Mutating an antibody against holo-ACP synthase

The target is holo-ACP synthase from Faecalibaculum rodentium: MIEGTGCDLVRISRIDRYLDQLETRILSQADRRLAAGFSRKRRLEFAAGRFALKESLVKAFHGTRTAGSFLIETGESGQPVVVGERLRISCSVSHDGEYAMAWVVVES

The starting antibody Fv, with heavy (HC) and light (LC) chains each numbered sequentially: VH: EVQLVESGGGLVQPGGSLRLSCAASGFNVRDYKMHWVRQAPGKGLEWVASIDVELPFPYYADSVKGRFTISADTSKNTAYLQMNSLRAEDTAVYYCARSDSDNNGSFAYWGQGTLVTVSS VL: DIQMTQSPSSLSASVGDRVTITCRASQSIGSNLAWYQQKPGKAPKLLIYSASTLQSGVPSRFSGSRSGTDFTLTISSLQPEDFATYYCQQGFSYPLTFGQGTKVEIK

In silico complex, binder last:
């Protein structure tokens, strides 16, 4: 049964001047190491995608959880994976240079 | 520089109303979650309410639900707390706080507070 | 609702002492725990977020750690300016909740 859905659209320029702080606060240690090898443009897209995903999760959980309560890792194929949750979570992230978008379905 | 300045506190009788304002500078309130946290004299901290203008509804502590309304006016860069049906136990210093948008659970920025006294 | 149980309620220590304050969550909150310092008549000041990350501008003598649902704030060498009341706060879910506070007095 679908318990919630959420999506969010993030303007990438919004985070540019906060990039280092955002990476420290939202990325796992492994994802920070991964992003350290990216160009700045790719770091922005990656961080914006994670930020959009956390906001989508907040919406999918009906605002009962803070964005910081969700832990996200990178799977073997480069896909985002939400870890440590009792409910089954499916998600996807996309970007086009100006925006990043995330989408989430939460199932029991 | 991020600043939060609360105003609107004062003395009010039980059953009365007050509206608190939190004028923000150095950031846009549209981009961050805003909170009210209160502290009764000599007591600890109590979260009261939170708003994100992009979410469909704000959140309230059970002790204030139905009596208090948090809102934000993005054109004035100001958050508000409308307090109705005030009770003596609502007497407190009320702080406005901002969480970071990347971590909604902690409060990095605080105003200096405004005192609300509810007494006959 | 997640209850945060903080201990001790007060303590006295000398300048230079190592001070520890503990906070226990009534259920799992991951690392979603913040520590604040509050001096009389002043707003709280964020010291530590995400259980162990030091807020910018906070002296390195402050540190935080987590073991399951138990969280610890440590001041490695207490300074005269550290007398204050300290609060923990869970940031995992609404309602956001604080511990009862720990008053640190310097002998």
């Amino acid at each position: 049964m679908i318990e919630g859905t959420g999506c969010d659209l993030v303007r990438i320029s919004r985070i540019d001047r906060y990039l280092d702080q955002l990476e420290t606060r939202i990325l796992s240690q492994a994802d920070r190491r991964l992003a350290a090898g990216f160009s700045r443009k790719r770091r922005l897209e990656f961080a914006a995608g994670r930020f959009a995903l956390k906001e989508s999760l907040v919406k999918a959980f009906h605002g009962t959880r803070t964005a910081g309560s969700f832990l996200i890792e990178t799977g073997e194929s480069g896909q985002p994976v939400v870890v440590g949750e009792r409910l089954r979570i499916s998600c996807s992230v996309s970007h086009d240079g100006e925006y990043a978008m995330a989408w989430v379905v939460v199932e029991s | 520089e991020v600043q939060l300045v609360e105003s609107g506190g004062g003395l009010v009788q039980p059953g009365g109303s007050l509206r608190l304002s939190c004028a923000a500078s150095g950031f846009n309130v549209r981009d961050y979650k805003m909170h009210w946290v209160r502290q009764a004299p000599g007591k600890g901290l109590e979260w009261v309410a939170s708003i994100d203008v992009e979410l469909p509804f704000p959140y309230y502590a059970d002790s204030v639900k139905g009596r208090f309304t948090i809102s934000a006016d993005t054109s004035k860069n100001t958050a508000y707390l409308q307090m109705n049906s005030l009770r003596a136990e609502d007497t407190a210093v009320y702080y406005c706080a901002r969480s970071d948008s990347d971590n909604n659970g902690s409060f990095a920025y605080w105003g200096q507070g405004t005192l609300v006294t509810v007494s006959s | 609702d997640i209850q945060m149980t903080q201990s001790p309620s007060s303590l006295s220590a000398s300048v230079g002492d190592r001070v520890t304050i503990t906070c226990r969550a009534s259920q799992s909150i991951g690392s979603n725990l913040a520590w604040y310092q509050q001096k009389p008549g002043k707003a709280p000041k964020l010291l530590i977020y995400s259980a162990s990350t030091l807020q910018s501008g906070v002296p390195s003598r402050f540190s935080g750690s987590r073991s399951g649902t138990d969280f610890t704030l440590t001041i490695s060498s207490l300074q005269p300016e550290d007398f204050a009341t300290y609060y923990c706060q869970q940031g995992f879910s609404y309602p956001l909740t604080f511990g009862q506070g720990t008053k640190v007095e310097i002998k």

All structures and binding outcomes here are computational predictions, and none has been measured.

Q: HC Asp31 makes a backbone hydrogen bond to target Arg14, while HC Ser101 grazes target Phe51 and HC Asn104 grazes target Thr66 and Gly68. Would ordering HC D31F, S101P and N104P give me a better binder?

A: No, a far worse one is predicted, with no reliable placement on the target. Two prolines may overconstrain CDR-H3, though no single mutation can be blamed. The starting antibody remains the working design.

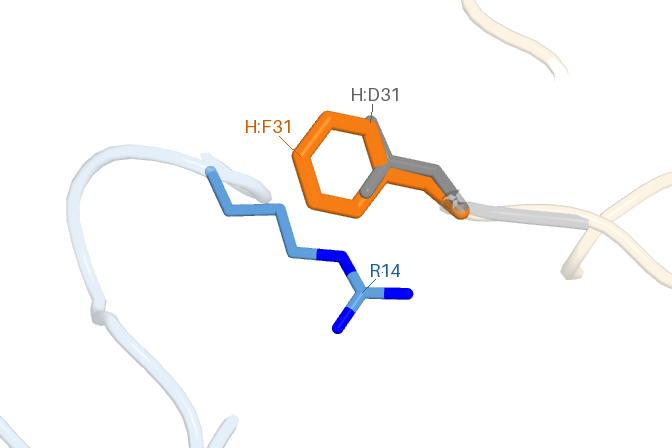
HC D31F by target Arg14, laid onto the earlier pose, with the old side chain gray, the new one orange and the target's residue blue. The close-ups each come from a single predicted structure, whose polar contacts are dashed; some don't hold up in repeat predictions, and the text doesn't count them.

Q: HC Asp102 salt-bridges target Arg25 and touches target Ile26. LC Gly91 and Phe92 make backbone hydrogen bonds to target Thr66, Phe92 rests against target Arg65 and Ser69, and LC Ser93 skims the target's Thr64–Thr66 loop. Does HC D102E with LC G91Y, F92Y and S93T impair binding?

A: Yes, predicted binding is severely impaired, and no convincing complex forms. A tyrosine in place of glycine may crowd the close backbone pairing.

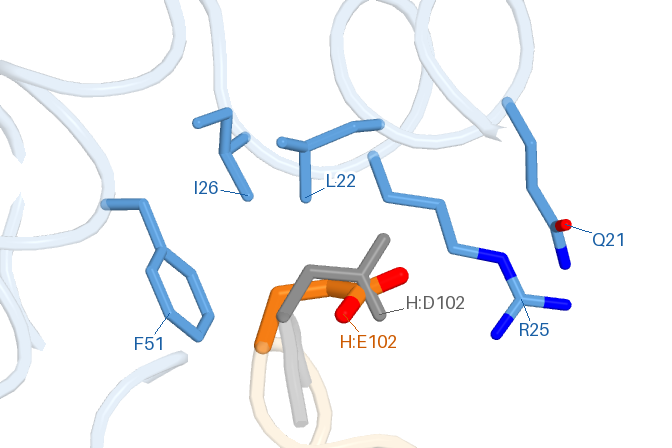
HC D102E with target Gln21, Leu22, Arg25, Ile26 and Phe51.

Q: Does HC D31Y alone, at the residue bonded through the backbone to target Arg14, hurt binding?

A: No, predicted binding is essentially unchanged. The tyrosine lies against Arg14 in place of that bond, and HC Glu54 gains a salt bridge to the same arginine. It looks like an even trade, and the mutation is not kept.

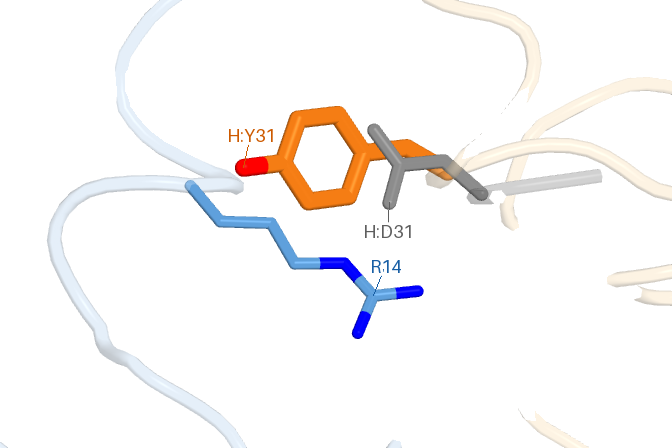
HC D31Y beside target Arg14.

Q: LC Ser93 only brushes target Thr64, Arg65 and Thr66. Would ordering LC S93N give me a better binder?

A: No, a worse one is predicted. Asparagine still brushes Thr64 and Arg65, and so small a change in contacts does not explain the loss.

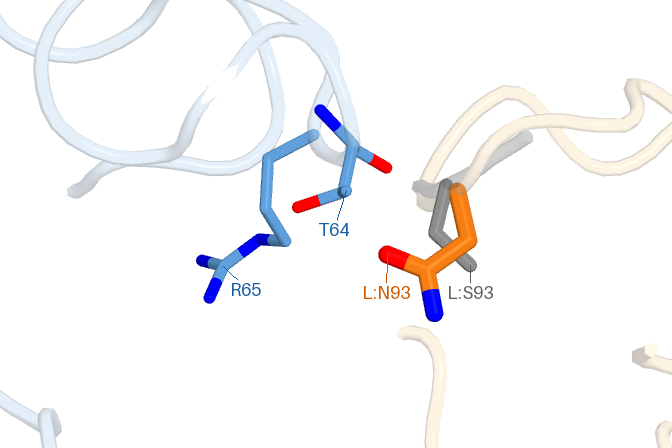
LC S93N beside target Thr64 and Arg65.

Q: LC Tyr49, a framework residue, lies against target Arg25 and hydrogen-bonds to it. Does LC Y49K impair binding?

A: Yes, modelled binding falls sharply. The lysine finds no lasting contact and HC Asp100 stops packing against Arg25, although LC Phe92 gains a backbone hydrogen bond to target Ser69. An aromatic ring can cradle an arginine, whereas another positive charge probably repels it.

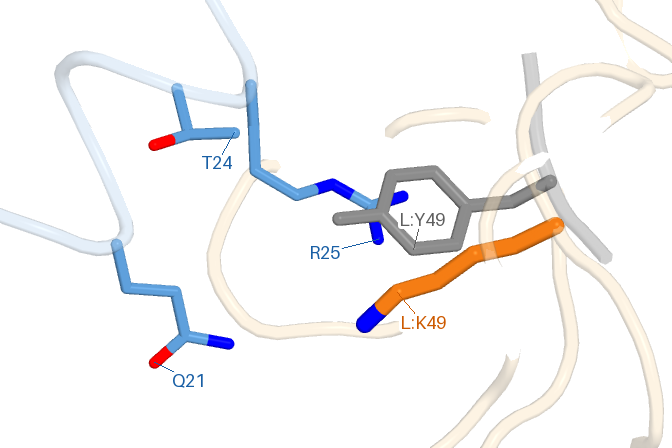
LC Y49K with target Gln21, Thr24 and Arg25.

Q: HC Tyr32 grazes target Tyr18, HC Asp52 sits near the like-charged target Glu55, HC Leu55 leans on target Lys59, and HC Ser101 grazes target Phe51. Do HC Y32D, D52N, L55F and S101P hurt binding?

A: No, computed binding stays about level. Asn52 removes the charge clash, Phe55 keeps the Lys59 contact and Pro101 settles against Phe51, while Asp32 has no steady partner. Gains and costs may cancel, and the working design stays as it is.

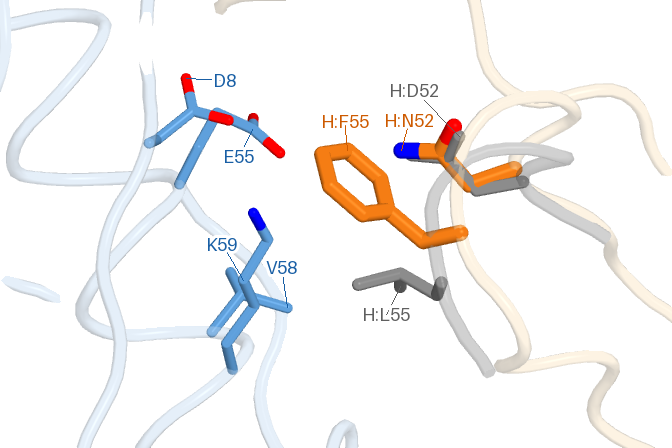
HC L55F and D52N with target Asp8, Glu55, Val58 and Lys59.

Q: HC Asp31 bonds to target Arg14, HC Glu54 lies near the like-charged target Asp8, HC Ser101 skims target Phe51, and LC Phe92 holds target Arg65, Thr66 and Ser69. Would ordering HC D31F, E54L and S101P with LC F92L give me a better binder?

A: No, the prediction is far worse, with no dependable pose. Losing the ring at LC 92 may loosen the hold on the target loop, but this variant does not isolate the cause.

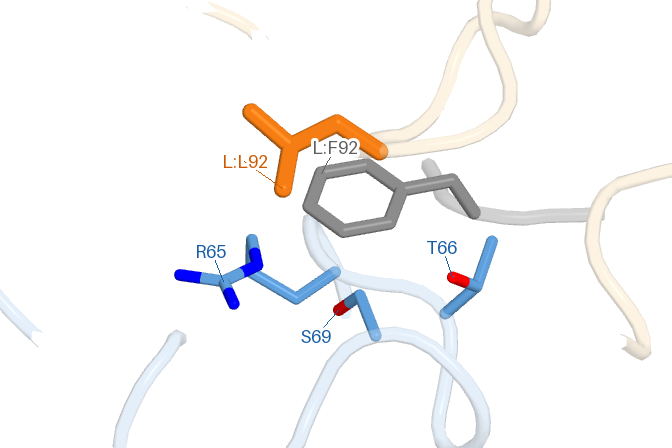
LC F92L with target Arg65, Thr66 and Ser69.

Q: HC Phe57 makes only glancing contact with target His62. Does HC F57R impair binding?

A: No, it improves predicted binding and joins the working design. The arginine packs against target Gly63, HC Glu54 gains a salt bridge to target Arg14, and HC Leu55 leaves target Lys59. A long, flexible, polar side chain may fit this loop edge better than a stiff ring.

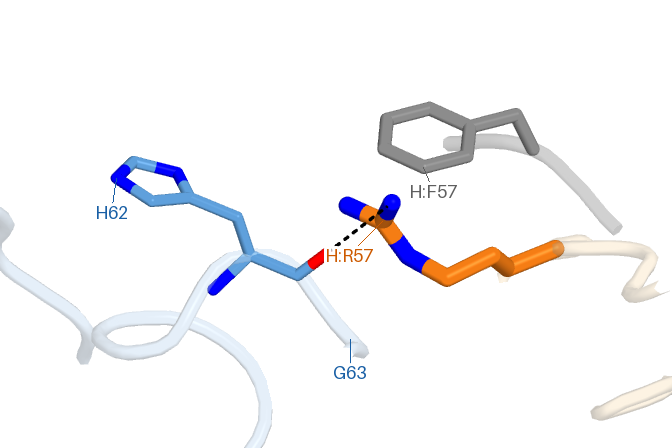
HC F57R beside target His62 and Gly63.

Q: HC Asp52 is near target Glu55, HC Val53 has no steady partner, and HC Glu54 pairs with target Arg14. LC Tyr94 bonds backbone to backbone with target Thr64 and rests on target Thr66. Do HC D52S, V53P and E54I with LC Y94H hurt binding?

A: Yes, predicted binding suffers badly. His94 keeps the loop contacts and Ile54 reaches target Tyr18 and Leu22, but the pose shifts. HC Asp100 loses its salt bridge to target Arg25, and the bonds to Arg14 go too. The new packing apparently cannot repay those polar losses.

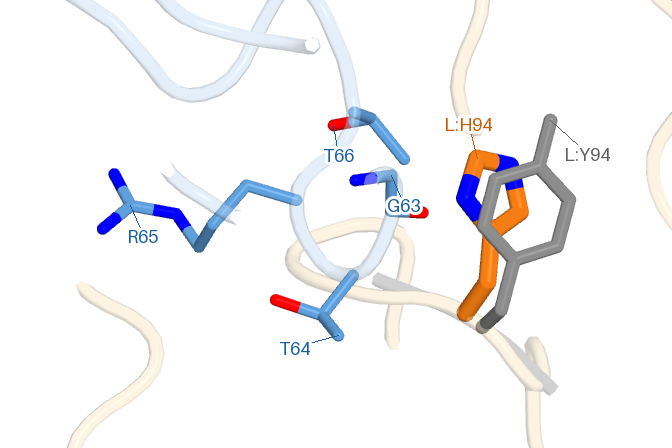
LC Y94H with target Gly63, Thr64, Arg65 and Thr66.

Q: HC Glu54 salt-bridges target Arg14, HC Asp100 salt-bridges target Arg25 and hydrogen-bonds to target Gln21, and HC Gly105 skims target Thr66. Would ordering HC E54R, D100F and G105F give me a better binder?

A: No, a much worse one is expected, and no credible complex emerges. Removing acidic partners from both arginines is a plausible cause, as is the extra bulk in CDR-H3.

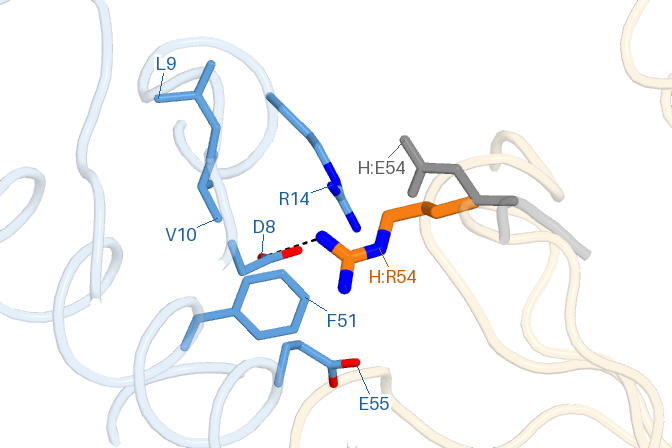
HC E54R with nearby target residues including Asp8, Arg14, Phe51 and Glu55.

Q: Does HC E54D, which shortens the acid paired with target Arg14, impair binding?

A: No, predicted binding is left intact. The aspartate makes no lasting contact, which suggests that this salt bridge contributes little. The working design keeps HC Glu54.

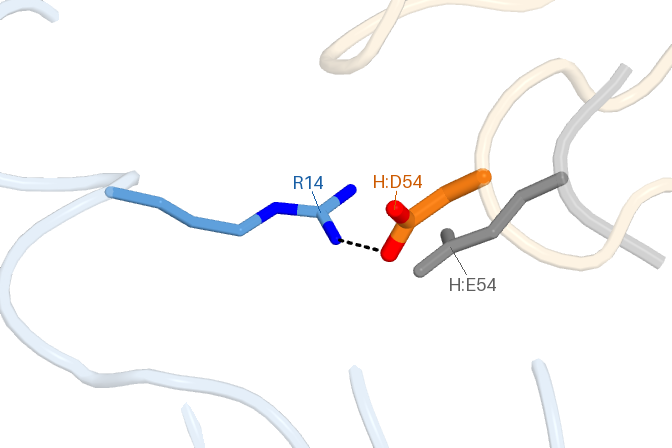
HC E54D beside target Arg14.

Q: Does LC S93D, at the serine skimming target Thr64, Arg65 and Thr66, hurt binding?

A: Yes, predicted binding drops steeply, and the antibody has no reliable pose despite the nearby arginine. Since asparagine also does poorly, small serine may help CDR-L3 keep the shape its neighbors need.

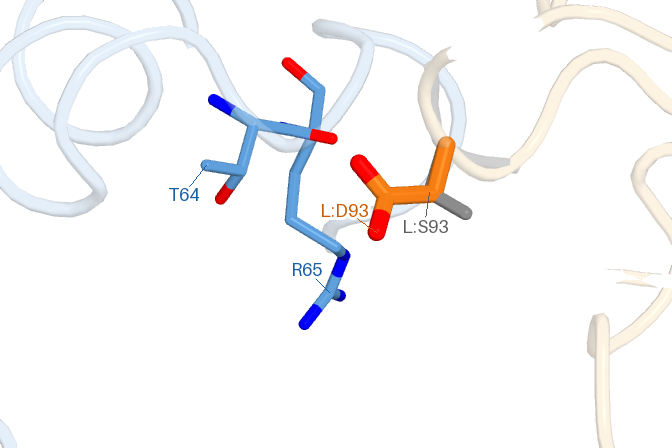
LC S93D laid onto the earlier pose, beside target Thr64 and Arg65.

Q: HC Asp102 rests against target Arg25. Would ordering HC D102N give me a better binder?

A: No, a worse one is predicted. Asparagine packs instead against target Ile26, Phe51 and Lys54, while hydrogen bonds from LC Gln55 to Arg25 and HC Asp31 to target Arg14 disappear. The negative charge may help hold CDR-H3 by Arg25.

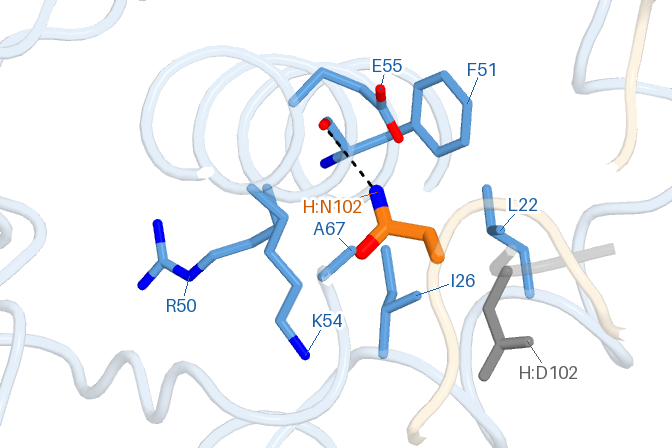
HC D102N with nearby target residues including Ile26, Phe51 and Lys54.

Q: HC Asp31 bonds to target Arg14, HC Lys33 has no steady partner in the working design, and LC Tyr94 holds target Thr64 and Thr66. Do HC D31L and K33D with LC Y94W impair binding?

A: No, they improve predicted binding, and all three are kept. In a shifted pose, Leu31 nestles against target Tyr18, Gln21 and Leu22, and Trp94 preserves the loop contacts. HC Asp33 and Asp52 take over from HC Asp100 in salt-bridging target Arg25, while HC Arg57 pairs with target Glu55. Better charge matching and nonpolar packing probably both help, though the credit cannot be divided.

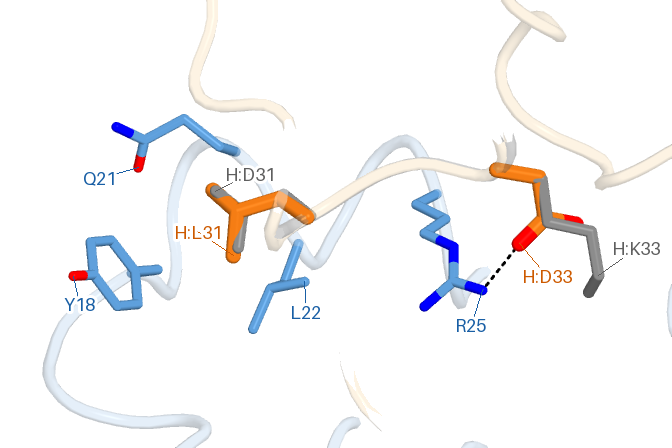
HC D31L and K33D with target Tyr18, Gln21, Leu22 and Arg25, the old binder laid onto the new pose.

Q: HC Tyr32 lightly touches target Gln21, Thr24 and Arg25. Does HC Y32F hurt binding?

A: Yes, it hurts predicted binding. The pose moves, HC Leu31 slips off target Gln21 and Leu22, HC Asp52 loses Arg25, and HC Arg30 approaches the like-charged target Arg14. The tyrosine hydroxyl may help position the loop despite its faint contacts.

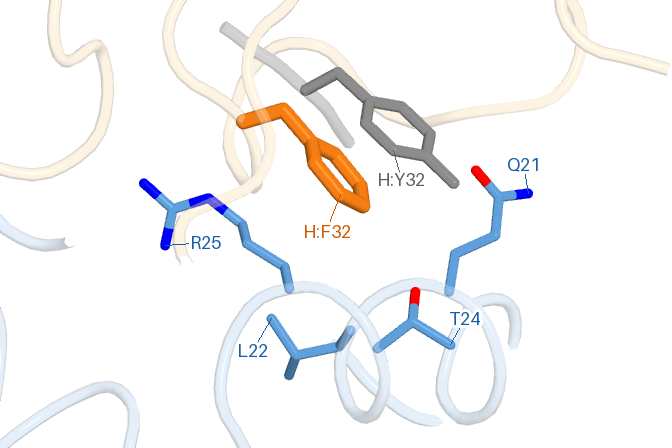
HC Y32F with target Gln21, Leu22, Thr24 and Arg25.

Q: HC Leu31 sits against target Tyr18, Gln21 and Leu22. HC Leu55 touches target Glu55, HC Arg57 salt-bridges that same glutamate, and HC Ser101 rests on target Thr24. Would ordering HC L31F, L55H, R57L and S101A give me a better binder?

A: No, it is computed to be worse. His55 hydrogen-bonds to Glu55 and Ala101 meets target Arg25, but Phe31 retains only Tyr18 and Leu57 has no steady contact. The lost salt bridge and poorer fit on the helix likely outweigh the gains.

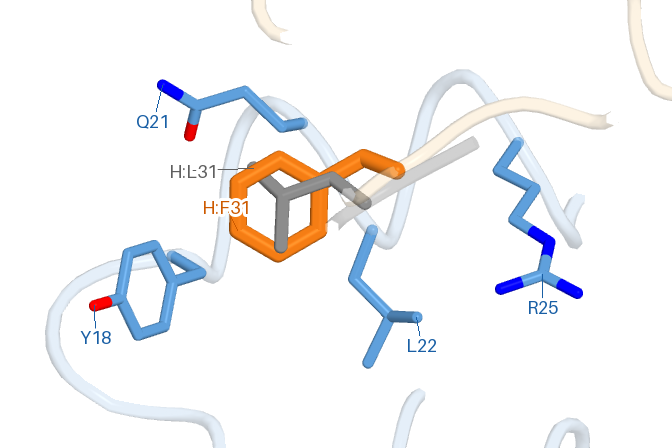
HC L31F with target Tyr18, Gln21, Leu22 and Arg25.

Q: HC Asn28 grazes target Tyr18, HC Ser101 rests on target Thr24, and LC Ser93 skims the target's Thr64–Thr66 loop. Do HC N28G and S101P with LC S93T impair binding?

A: Yes, modelled binding is impaired. The new residues make only faint contacts, and the pose shifts, breaking the salt bridges from HC Asp33 and Asp52 to target Arg25 and bringing HC Arg30 against target Arg14. Changed loop flexibility may be responsible.

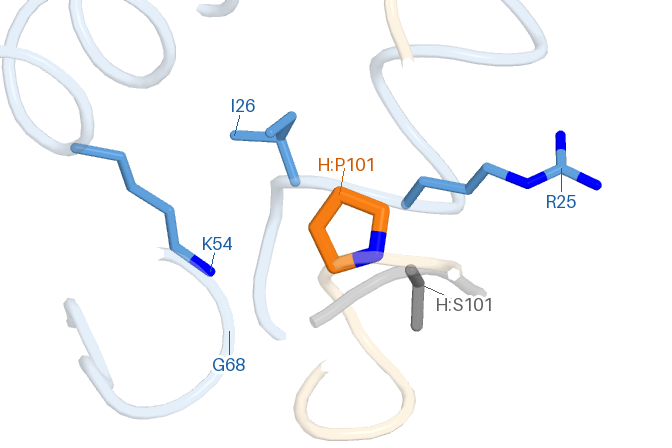
HC S101P with target Arg25, Ile26, Lys54 and Gly68, the old binder laid onto the new pose.

Q: HC Glu54 salt-bridges target Arg14, HC Leu55 touches target Glu55, HC Ser101 touches target Thr24, and HC Asn104 has no steady partner. Do HC E54L, L55F, S101P and N104S hurt binding?

A: No, they help predicted binding, and all four are kept. Leu54 tucks against target Leu22, Arg25 and Phe51, Phe55 lies along target Glu55 and Lys59, and both make backbone hydrogen bonds to Arg14. Pro101 and Ser104 make little or no contact, though HC Asn103 now reaches Arg25. Covering the nonpolar patch is a likely benefit, but no mutation is tested alone.

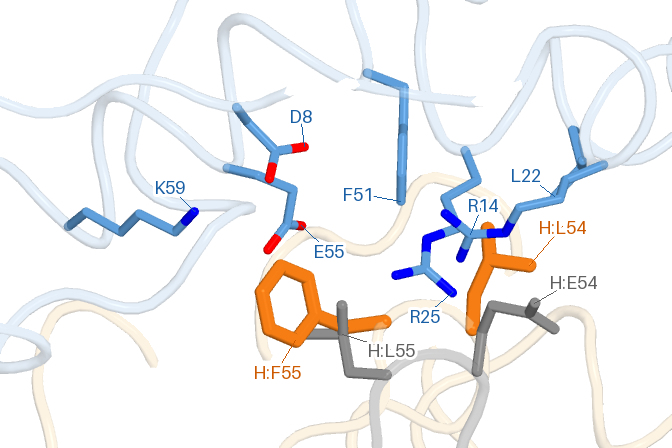
HC E54L and L55F with target residues including Arg14, Leu22, Arg25, Phe51, Glu55 and Lys59.

The best design carries HC D31L, K33D, E54L, L55F, F57R, S101P and N104S with LC Y94W. Its interface is confidently modelled, and it is predicted to bind far better than the start.

Its sequence is: VH: EVQLVESGGGLVQPGGSLRLSCAASGFNVRLYDMHWVRQAPGKGLEWVASIDVLFPRPYYADSVKGRFTISADTSKNTAYLQMNSLRAEDTAVYYCARSDPDNSGSFAYWGQGTLVTVSS VL: DIQMTQSPSSLSASVGDRVTITCRASQSIGSNLAWYQQKPGKAPKLLIYSASTLQSGVPSRFSGSRSGTDFTLTISSLQPEDFATYYCQQGFSWPLTFGQGTKVEIK

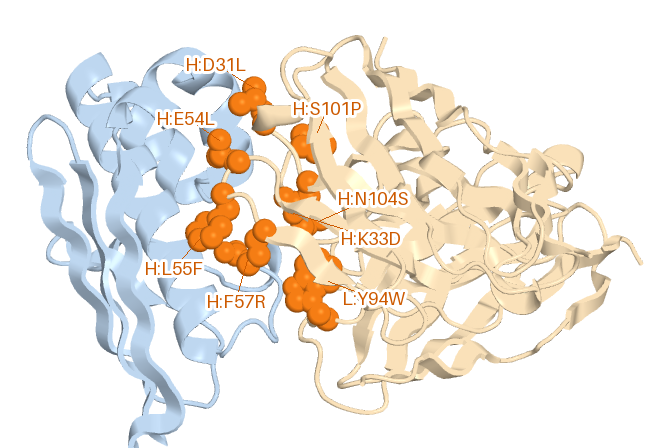
The whole final complex, with the target pale blue, the binder pale orange and side chains that differ from the start as orange spheres.

So what does this target want? The predictions favor acids around target Arg25, finally supplied by HC Asp33 and Asp52, and a positive HC Arg57 facing target Glu55. They also favor leucines at HC 31 and 54 over target Tyr18, Leu22 and Phe51, with HC Phe55 along target Glu55 and Lys59, although these arrive in groups. A salt bridge to target Arg14 looks dispensable.

On the light chain, the predictions favor preserving the backbone pairing with target Thr64 and Thr66, using a small LC Gly91 and aromatic rings at LC 92 and 94. They argue against asparagine or aspartate in place of LC Ser93, lysine at LC 49, neutralizing HC Asp102 and removing the hydroxyl of HC Tyr32. Even a residue that hardly touches the target may be worth keeping.